# Design review: a minibinder for a Lachnospiraceae XRE family regulator

The target was an XRE family transcriptional regulator from Lachnospiraceae.

Target sequence: MKQQTTDELMKLLTATKNTAELKQYTDTLPEMAAVSTFPEYLNEQMIAHNITAANLIAAAQIQRNYGYQILDGRRSPSRDKVISLCLALKLDLLETQRALTLTKNGQLYSKSKRDSILIFAIEKKLSVIDANALLEELGEPSLS

Starting binder sequence: DEEEREKKKELIEYIKELIKNNPSLGDSSKKVRQFFIENLKELESANDEDIEEVYMELQHLKRQILFVIRKSQ

The two are predicted to dock like this:
């Protein structure tokens, strides 16, 4: 079974007409869509961006012990921690939204003032420090 | 404290053996292997005052290397 994009899967799903077809979709889904865990995703991104764990945790402004627990999969990060890690990795918006999905967090929503600022920070590749400065300037809580 | 230093030494030697025994680590690119070698060198030279932190970093480095080995197979 060939790996399918999210758009391809959505077309297959919306074309289903009854529970029998839905069951077939859900039964074949593991073969059609490989999904990394969040620690696996982070590991891939750290290697791709040539960043060590120590440097990532420092750039994300995360307490060191807690940062390693996140990276090793021993702790589930909060939404703000996920966004901080993505900014520190210089991930683009699509990569950041994927990280939020993998951690069962709400995606960045352009109609939210705070999320709009974060989307801008991601698009401009701002550091966590600079993103927080912008949040404070515009009257929103910093990433914590 | 001496036990923690010995555990650190053992982990460093294990990671060195992992790198040595996997000369094509990360497919044909030498960048992945070099990334791990440089990371290990920094941790090996780290001050023992933060030995628990260094040990956690070494455990994570080991996990990264094993992940790359597993994906290559």
């Amino acid at each position: 079974m060939k790996q399918q994009t999210t758009d391809e899967l959505m077309k297959l799903l919306t074309a289903t007409k009854n529970t029998a077809e839905l069951k077939q979709y859900t039964d074949t889904l593991p073969e059609m869509a490989a999904v990394s865990t969040f620690p696996e995703y982070l590991n891939e991104q750290m290697i791709a961006h040539n960043i060590t764990a120590a440097n990532l945790i420092a750039a994300a402004q995360i307490q060191r012990n807690y940062g390693y627990q996140i990276l090793d999969g021993r702790r589930s990060p909060s939404r703000d921690k996920v966004i901080s890690l993505c900014l520190a990795l210089k991930l683009d918006l699509l990569e950041t939204q994927r990280a939020l999905t993998l951690t069962k967090n709400g995606q960045l929503y352009s109609k939210s003032k705070r999320d709009s600022i974060l989307i801008f920070a991601i698009e401009k590749k701002l550091s966590v420090i600079d993103a927080n400065a912008l949040l404070e300037e515009l009257g929103e809580p910093s990433l914590s | 404290d001496e036990e923690e230093r010995e555990k650190k030494k053992e982990l460093i030697e294990y990671i060195k053996e992992l790198i040595k025994n996997n000369p094509s680590l990360g497919d044909s690119s030498k960048k992945v292997r070099q990334f791990f070698i440089e990371n290990l060198k920094e941790l090996e030279s780290a001050n023992d005052e933060d030995i628990e932190e260094v040990y956690m970093e070494l455990q994570h480095l080991k996990r990264q290397i094993l992940f790359v080995i597993r994906k290559s197979q």

Every structure and binding outcome here came from prediction, and none was measured.

## 1. F36V

The F36V variant was predicted to gain affinity for the target over the starting design. Phe36, on the binder's second helix, had only grazed target Ile47, and the smaller valine made no lasting contact with the target. The gains appeared elsewhere: binder Asp50 and Glu52 formed salt bridges with target Arg64, and binder Glu57 formed a hydrogen bond to the backbone of target Ala53. Removing a bulky ring that contributed little may have let the binder settle into a better position. F36V was carried forward.

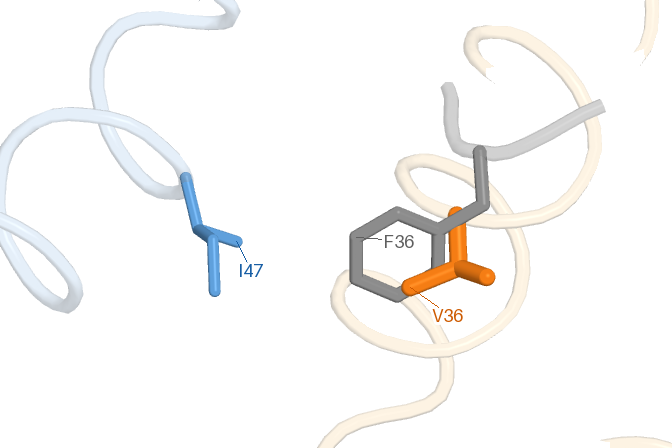
F36V beside target Ile47, with the old side chain in gray, the new one in orange and the target in blue. In every panel, a dashed line is a polar contact in that particular model; the text counts only contacts that most of the models share.

## 2. H60F

H60F probably left the binder holding the target far less tightly than the best design so far, according to the prediction. His60, on the binder's third helix, had rested against target Ala53, Tyr68 and Leu71 and hydrogen-bonded to Asp72. Phenylalanine kept target Ala53 and Leu71 and reached Met46, but gave up Tyr68 and the hydrogen bond. The salt bridge from binder Glu52 to target Arg64 also disappeared. A larger ring with no polar atoms seemed a poor match for a hydrophobic patch bordered by an acidic residue, and His60 stayed.

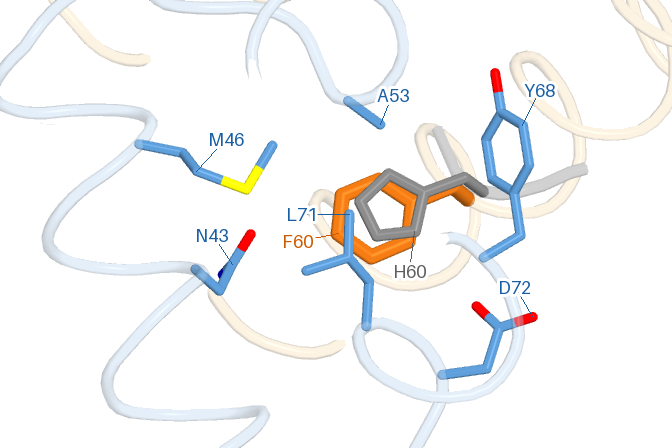
H60F among target Asn43, Met46, Ala53, Tyr68, Leu71 and Asp72.

## 3. F67W

In the F67W variant, the modelled association with the target was much stronger than in the best design so far. Phe67, further along the binder's third helix, had leaned on target Glu40 alone. Tryptophan instead lay against target Pro39, Asn43 and Asp72. Its fused rings offer a broad, flat face that suits packing against proline and polar side chains, and they plausibly covered a stretch of surface that phenylalanine could not span. F67W joined F36V in the design.

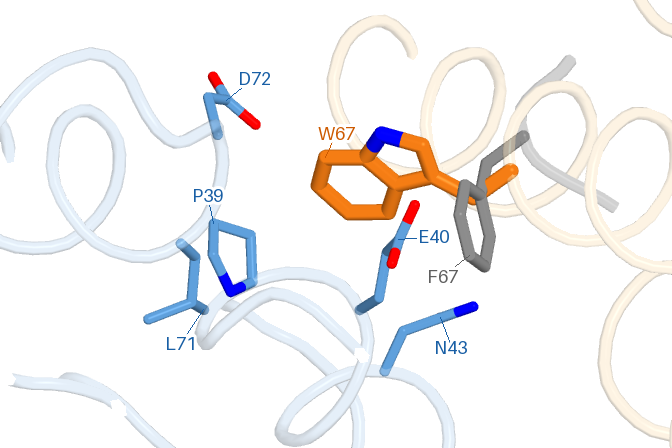
F67W with target Pro39, Glu40, Asn43, Leu71 and Asp72.

## 4. F35Q

The complex between the target and the binder bearing F35Q was predicted to be far looser than with the best design so far. Phe35, on the binder's second helix, had nestled against target Ile47, Asn50 and Ile51. With glutamine there, the binder could not be placed reliably on the target, so no new contacts could be read. A flexible, polar amide was probably a poor replacement for an aromatic ring against the target's isoleucines. Phe35 was retained.

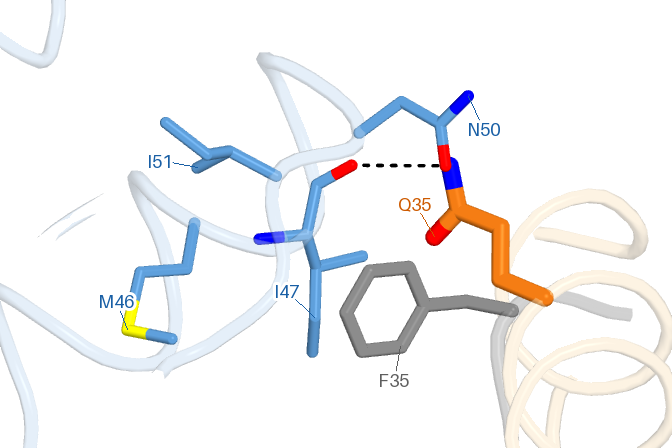
F35Q with target Met46, Ile47, Asn50 and Ile51.

## 5. Q64S

With Q64S, computed affinity for the target improved on the best design so far. Gln64, on the binder's third helix, had both pressed against target Asn43 and hydrogen-bonded to it. Serine preserved the hydrogen bond with a much shorter side chain, and binder His60, a helical turn away, gained contact with target Met46.

There were losses too: binder Lys31 left target Ile47 and Ala48, and binder Glu53 lost its salt bridge to target Arg64. One reading was that serine let the middle of the helix fit more snugly, and that this mattered more than the outlying contacts. Q64S was carried forward with F36V and F67W.

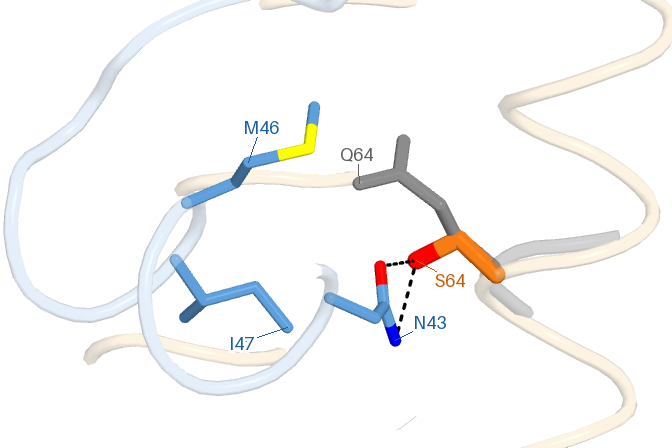
Q64S near target Asn43, Met46 and Ile47.

## 6. E57F

The E57F variant was expected to lose a great deal of affinity relative to the best design so far. Glu57, on the binder's third helix, had lain against target Ala53, Ala54 and Tyr68, making hydrogen bonds to the Ala54 backbone and to Tyr68. The variant yielded no trustworthy bound arrangement. Phenylalanine cannot accept those hydrogen bonds as a carboxylate does, and its ring may also have been too bulky so close to the target's backbone. The substitution was dropped.

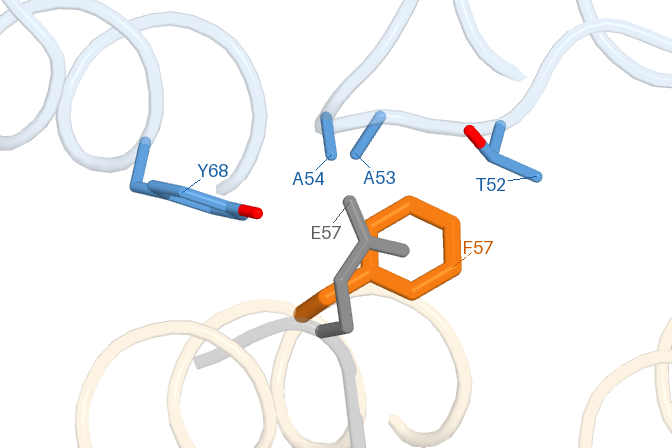
E57F, laid onto the earlier design's pose, with target Thr52, Ala53, Ala54 and Tyr68.

## 7. H60F

Tried again, now alongside Trp67 and Ser64 in the binder, H60F left the predicted binding far less tight than in the best design so far. Here binder His60 had touched target Met46, Ala53 and Leu71, and phenylalanine kept only Met46 and Ala53. Further along the helix, binder Trp67 parted from target Asp72, binder Arg70 lost its salt bridge to target Glu40, and binder Lys71 lost its hydrogen bond to target Ser36. A regained salt bridge from binder Glu53 to target Arg64 did not make up for this.

His60 had no steady hydrogen bond to target Asp72 in this background, so losing that bond could not explain both H60F results. The size and shape of the ring offered a more consistent explanation. His60 stayed.

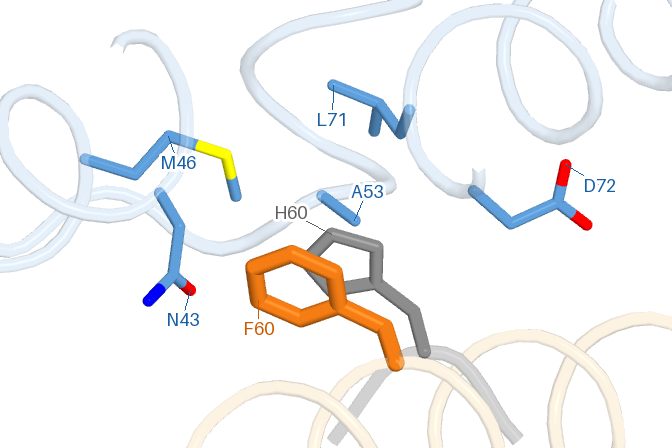
H60F with target Asn43, Met46, Ala53, Leu71 and Asp72.

## 8. V68N

In the V68N variant, modelled binding was about as strong as in the best design so far. Val68, on the binder's third helix, had only brushed target Asn43 and Ile47, and asparagine did the same. Binder Trp67 lost its contact with target Asp72 at no evident cost. Position 68 seemed to lie at the rim of the interface, where a polar side chain served as well as a hydrophobic one. V68N was not adopted.

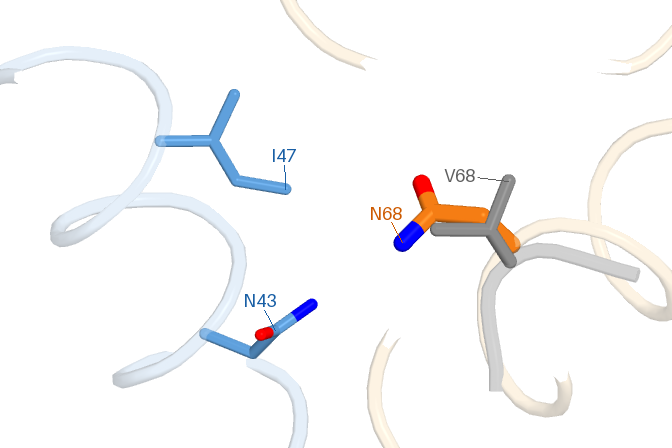
V68N beside target Asn43 and Ile47.

## 9. R70P

The binder bearing R70P was predicted to form a much looser complex than the best design so far. Arg70, near the end of the binder's third helix, had formed a salt bridge with target Glu40, whereas proline made no persistent contact. Binder Lys71 lost its hydrogen bond to target Ser36, and binder Glu57 stopped packing against target Ala54 and Tyr68, though it gained a hydrogen bond to the backbone of target Ala53. Proline both removes the charge and tends to disrupt helices, and either effect could have been responsible. Arg70 was kept.

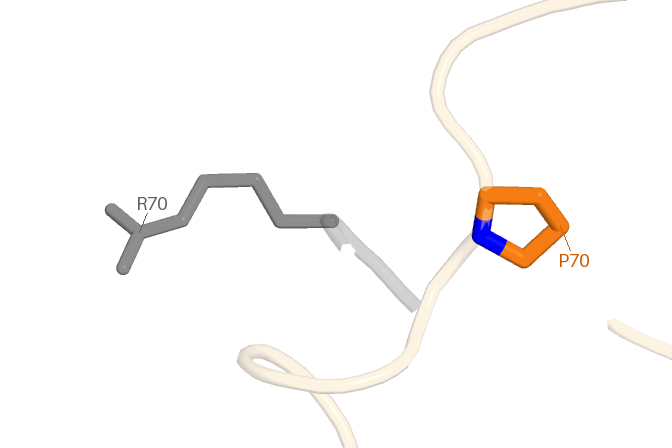
R70P, with the old binder laid onto the new pose and no target residue close enough to be drawn.

## 10. L66Q

With L66Q, computed affinity held at about the level of the best design so far. Neither leucine nor glutamine at this position on the binder's third helix engaged the target in any sustained way. Both residues are comfortable in helices, which probably explained why a change in polarity mattered so little here. The design kept Leu66.

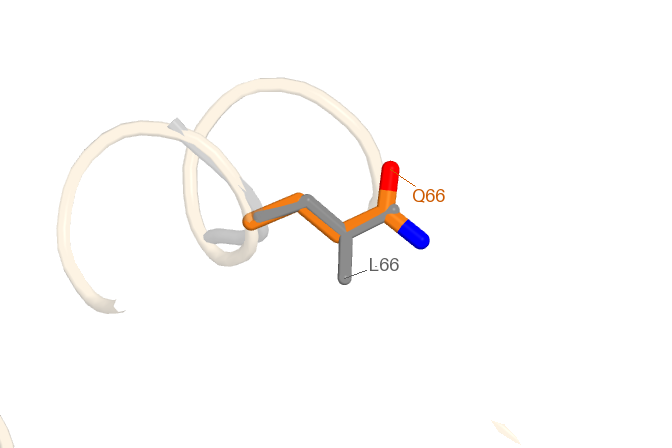
L66Q, with no target residue near enough to be drawn.

## 11. D50Q

The D50Q variant was predicted to lose much of the affinity of the best design so far. Asp50, in the loop before the binder's third helix, had formed a salt bridge with target Arg64, and the neutral glutamine found no stable partner on the target. Binder Glu53 picked up a salt bridge to that arginine, and binder Glu57 gained a hydrogen bond to the backbone of target Ala53, but these did not compensate. The placement of negative charge around target Arg64 therefore seemed to matter, with one acidic residue unable simply to stand in for another. Asp50 remained.

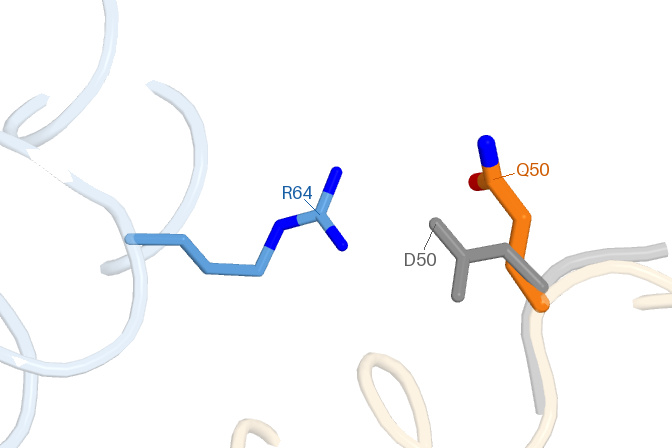
D50Q beside target Arg64.

## 12. F35L

By prediction, F35L probably left the binder gripping the target far less tightly than the best design so far. Binder Phe35 had covered target Ile47, Asn50 and Ile51, and with leucine no dependable docking emerged. Because leucine is also hydrophobic, this sharpened the lesson of F35Q: a nonpolar side chain alone was apparently not enough, and the patch seemed to need the reach or flat face of the ring. F35L was set aside.

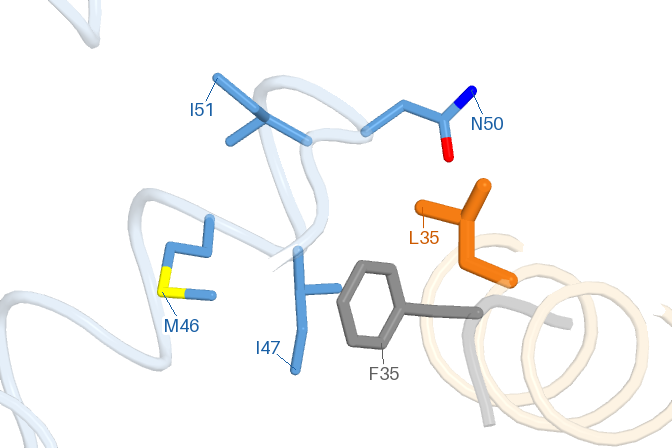
F35L with target Met46, Ile47, Asn50 and Ile51.

## 13. F35R

In the F35R variant, the computed hold on the target was far weaker than in the best design so far. The binder's position again became too uncertain to show what replaced the contacts with target Ile47, Asn50 and Ile51. Arginine has ample length, but it would bring a charge to a largely nonpolar patch. Taken with glutamine and leucine, it suggested that the aromatic ring of binder Phe35 was an anchor for the second helix. Phe35 stayed.

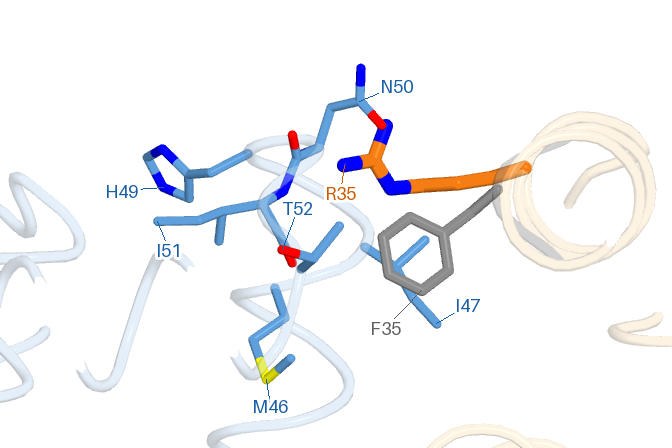
F35R, laid onto the earlier design's pose, with target Met46, Ile47, His49, Asn50, Ile51 and Thr52.

## 14. V68Q

The complex formed with the binder bearing V68Q was expected to be about as tight as with the best design so far. Where binder Val68 had skimmed target Asn43 and Ile47, the longer glutamine made fuller contact with Ile47. Meanwhile binder Lys71 lost its hydrogen bond to target Ser36. The gain and loss may have cancelled, or both may have been minor. As with V68N, the position appeared tolerant, and the substitution was not carried forward.

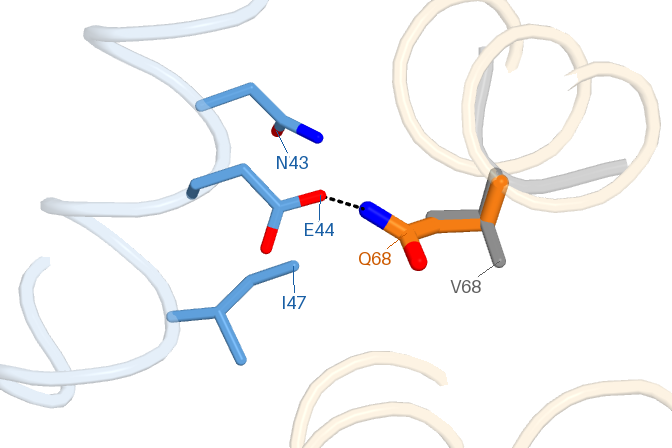
V68Q near target Asn43, Glu44 and Ile47.

## 15. W67V

With W67V, predicted affinity fell far below that of the best design so far. Binder Trp67 had been spread across target Pro39, Glu40, Asn43 and Asp72, and the valine variant could not be positioned with any certainty. A short, branched side chain probably could not bridge that surface, and valine's lower preference for helices may have added to the cost. Trp67 was retained.

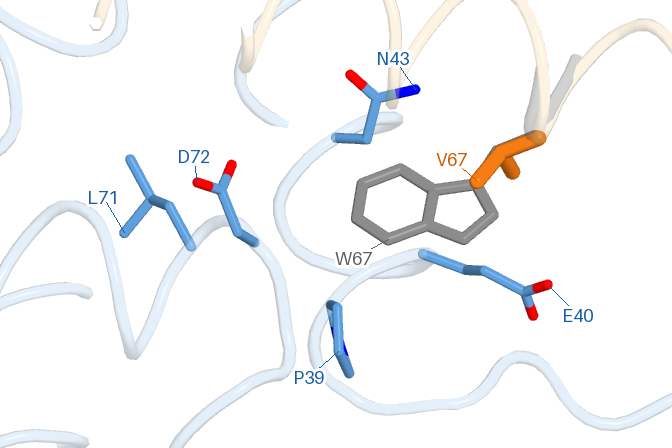
W67V, laid onto the earlier design's pose, with target Pro39, Glu40, Asn43, Leu71 and Asp72.

## 16. W67R

W67R left the modelled binder attached much less tightly than the best design so far. Of the target residues that tryptophan had covered, arginine touched only Glu40, and it formed no salt bridge despite the acidic surroundings. Binder Phe35 slipped from target Asn50, and binder Glu57 no longer packed against target Ala54 and Tyr68. New polar links from binder Glu53, Glu57 and His60 to target Arg64, the Ala53 backbone and Asn43, respectively, did not rescue it. The site appeared to reward broad packing more than complementary charge, and W67R was dropped.

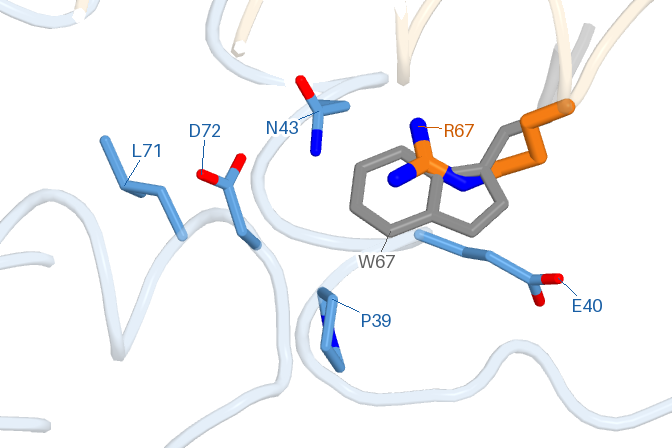
W67R with target Pro39, Glu40, Asn43, Leu71 and Asp72.

## 17. W67F

The W67F variant was predicted to lose affinity heavily against the best design so far. Restoring the binder's original phenylalanine kept the contact with target Glu40 but gave up Pro39, Asn43 and Asp72. Binder Arg70 lost its salt bridge to target Glu40, and binder Glu57 lost its packing against target Ala54 and Tyr68. Links from binder Glu53 to target Arg64 and from binder Glu57 to the target's Ala53 backbone reappeared without offsetting this. The reversal mirrored F67W and suggested that the extent of tryptophan's rings mattered beyond aromatic character alone. Trp67 stayed.

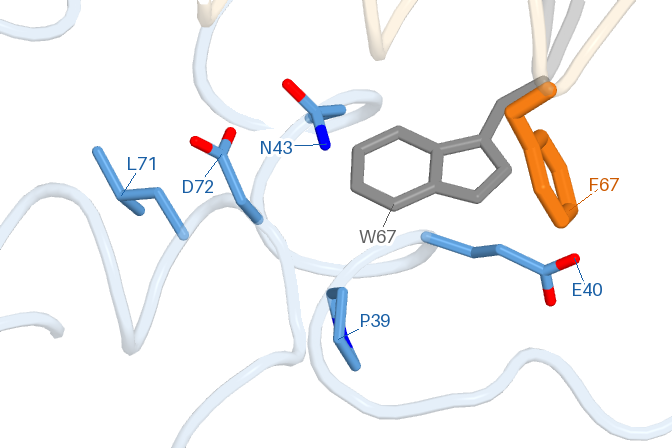
W67F with target Pro39, Glu40, Asn43, Leu71 and Asp72.

## The final design

The best design overall was F36V+Q64S+F67W. It was predicted to bind far better than the starting design, and its interface was modelled with confidence.

Final binder sequence: DEEEREKKKELIEYIKELIKNNPSLGDSSKKVRQFVIENLKELESANDEDIEEVYMELQHLKRSILWVIRKSQ

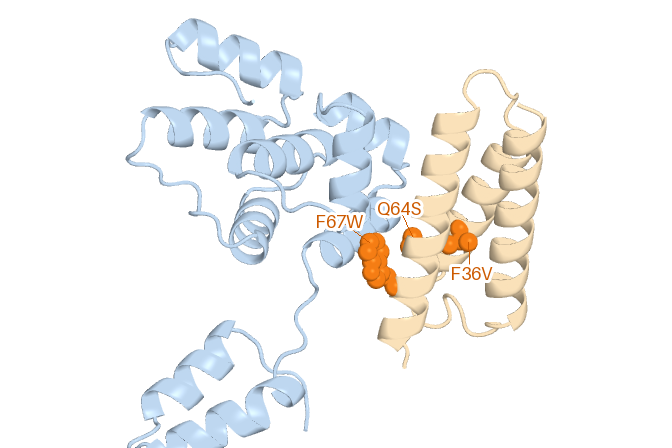
The whole final complex, with the target in pale blue, the binder in pale orange and the side chains of F36V+Q64S+F67W as orange spheres.

## What this target wants from a binder

The predictions favored aromatic anchors on both contacting helices: phenylalanine at binder position 35 against target Ile47, Asn50 and Ile51, and tryptophan at binder position 67 across target Pro39, Glu40, Asn43 and Asp72. At binder position 60, they preferred the compact histidine ring against target Met46, Ala53 and Leu71. Smaller side chains helped at binder position 64, where serine sufficed to hydrogen-bond to target Asn43, and at position 36, where valine stayed clear of the target.

They also favored well-placed acidic residues, with binder Asp50 paired to target Arg64 and binder Glu57 hydrogen-bonded to target Tyr68 and the Ala54 backbone. At the far end of the third helix, binder Arg70 met target Glu40, although proline was the only alternative tried. Binder Val32, Glu52, Glu53, Met56, Arg63 and Lys71 also made contacts in the final design, but none was varied, so their importance remained open.

The substitutions tried at binder positions 66 and 68 made little predicted difference. The changes to avoid, on these predictions, were replacing the ring at binder position 35, trading away tryptophan at 67, putting phenylalanine at 57 or 60, neutralizing position 50 and introducing proline at 70.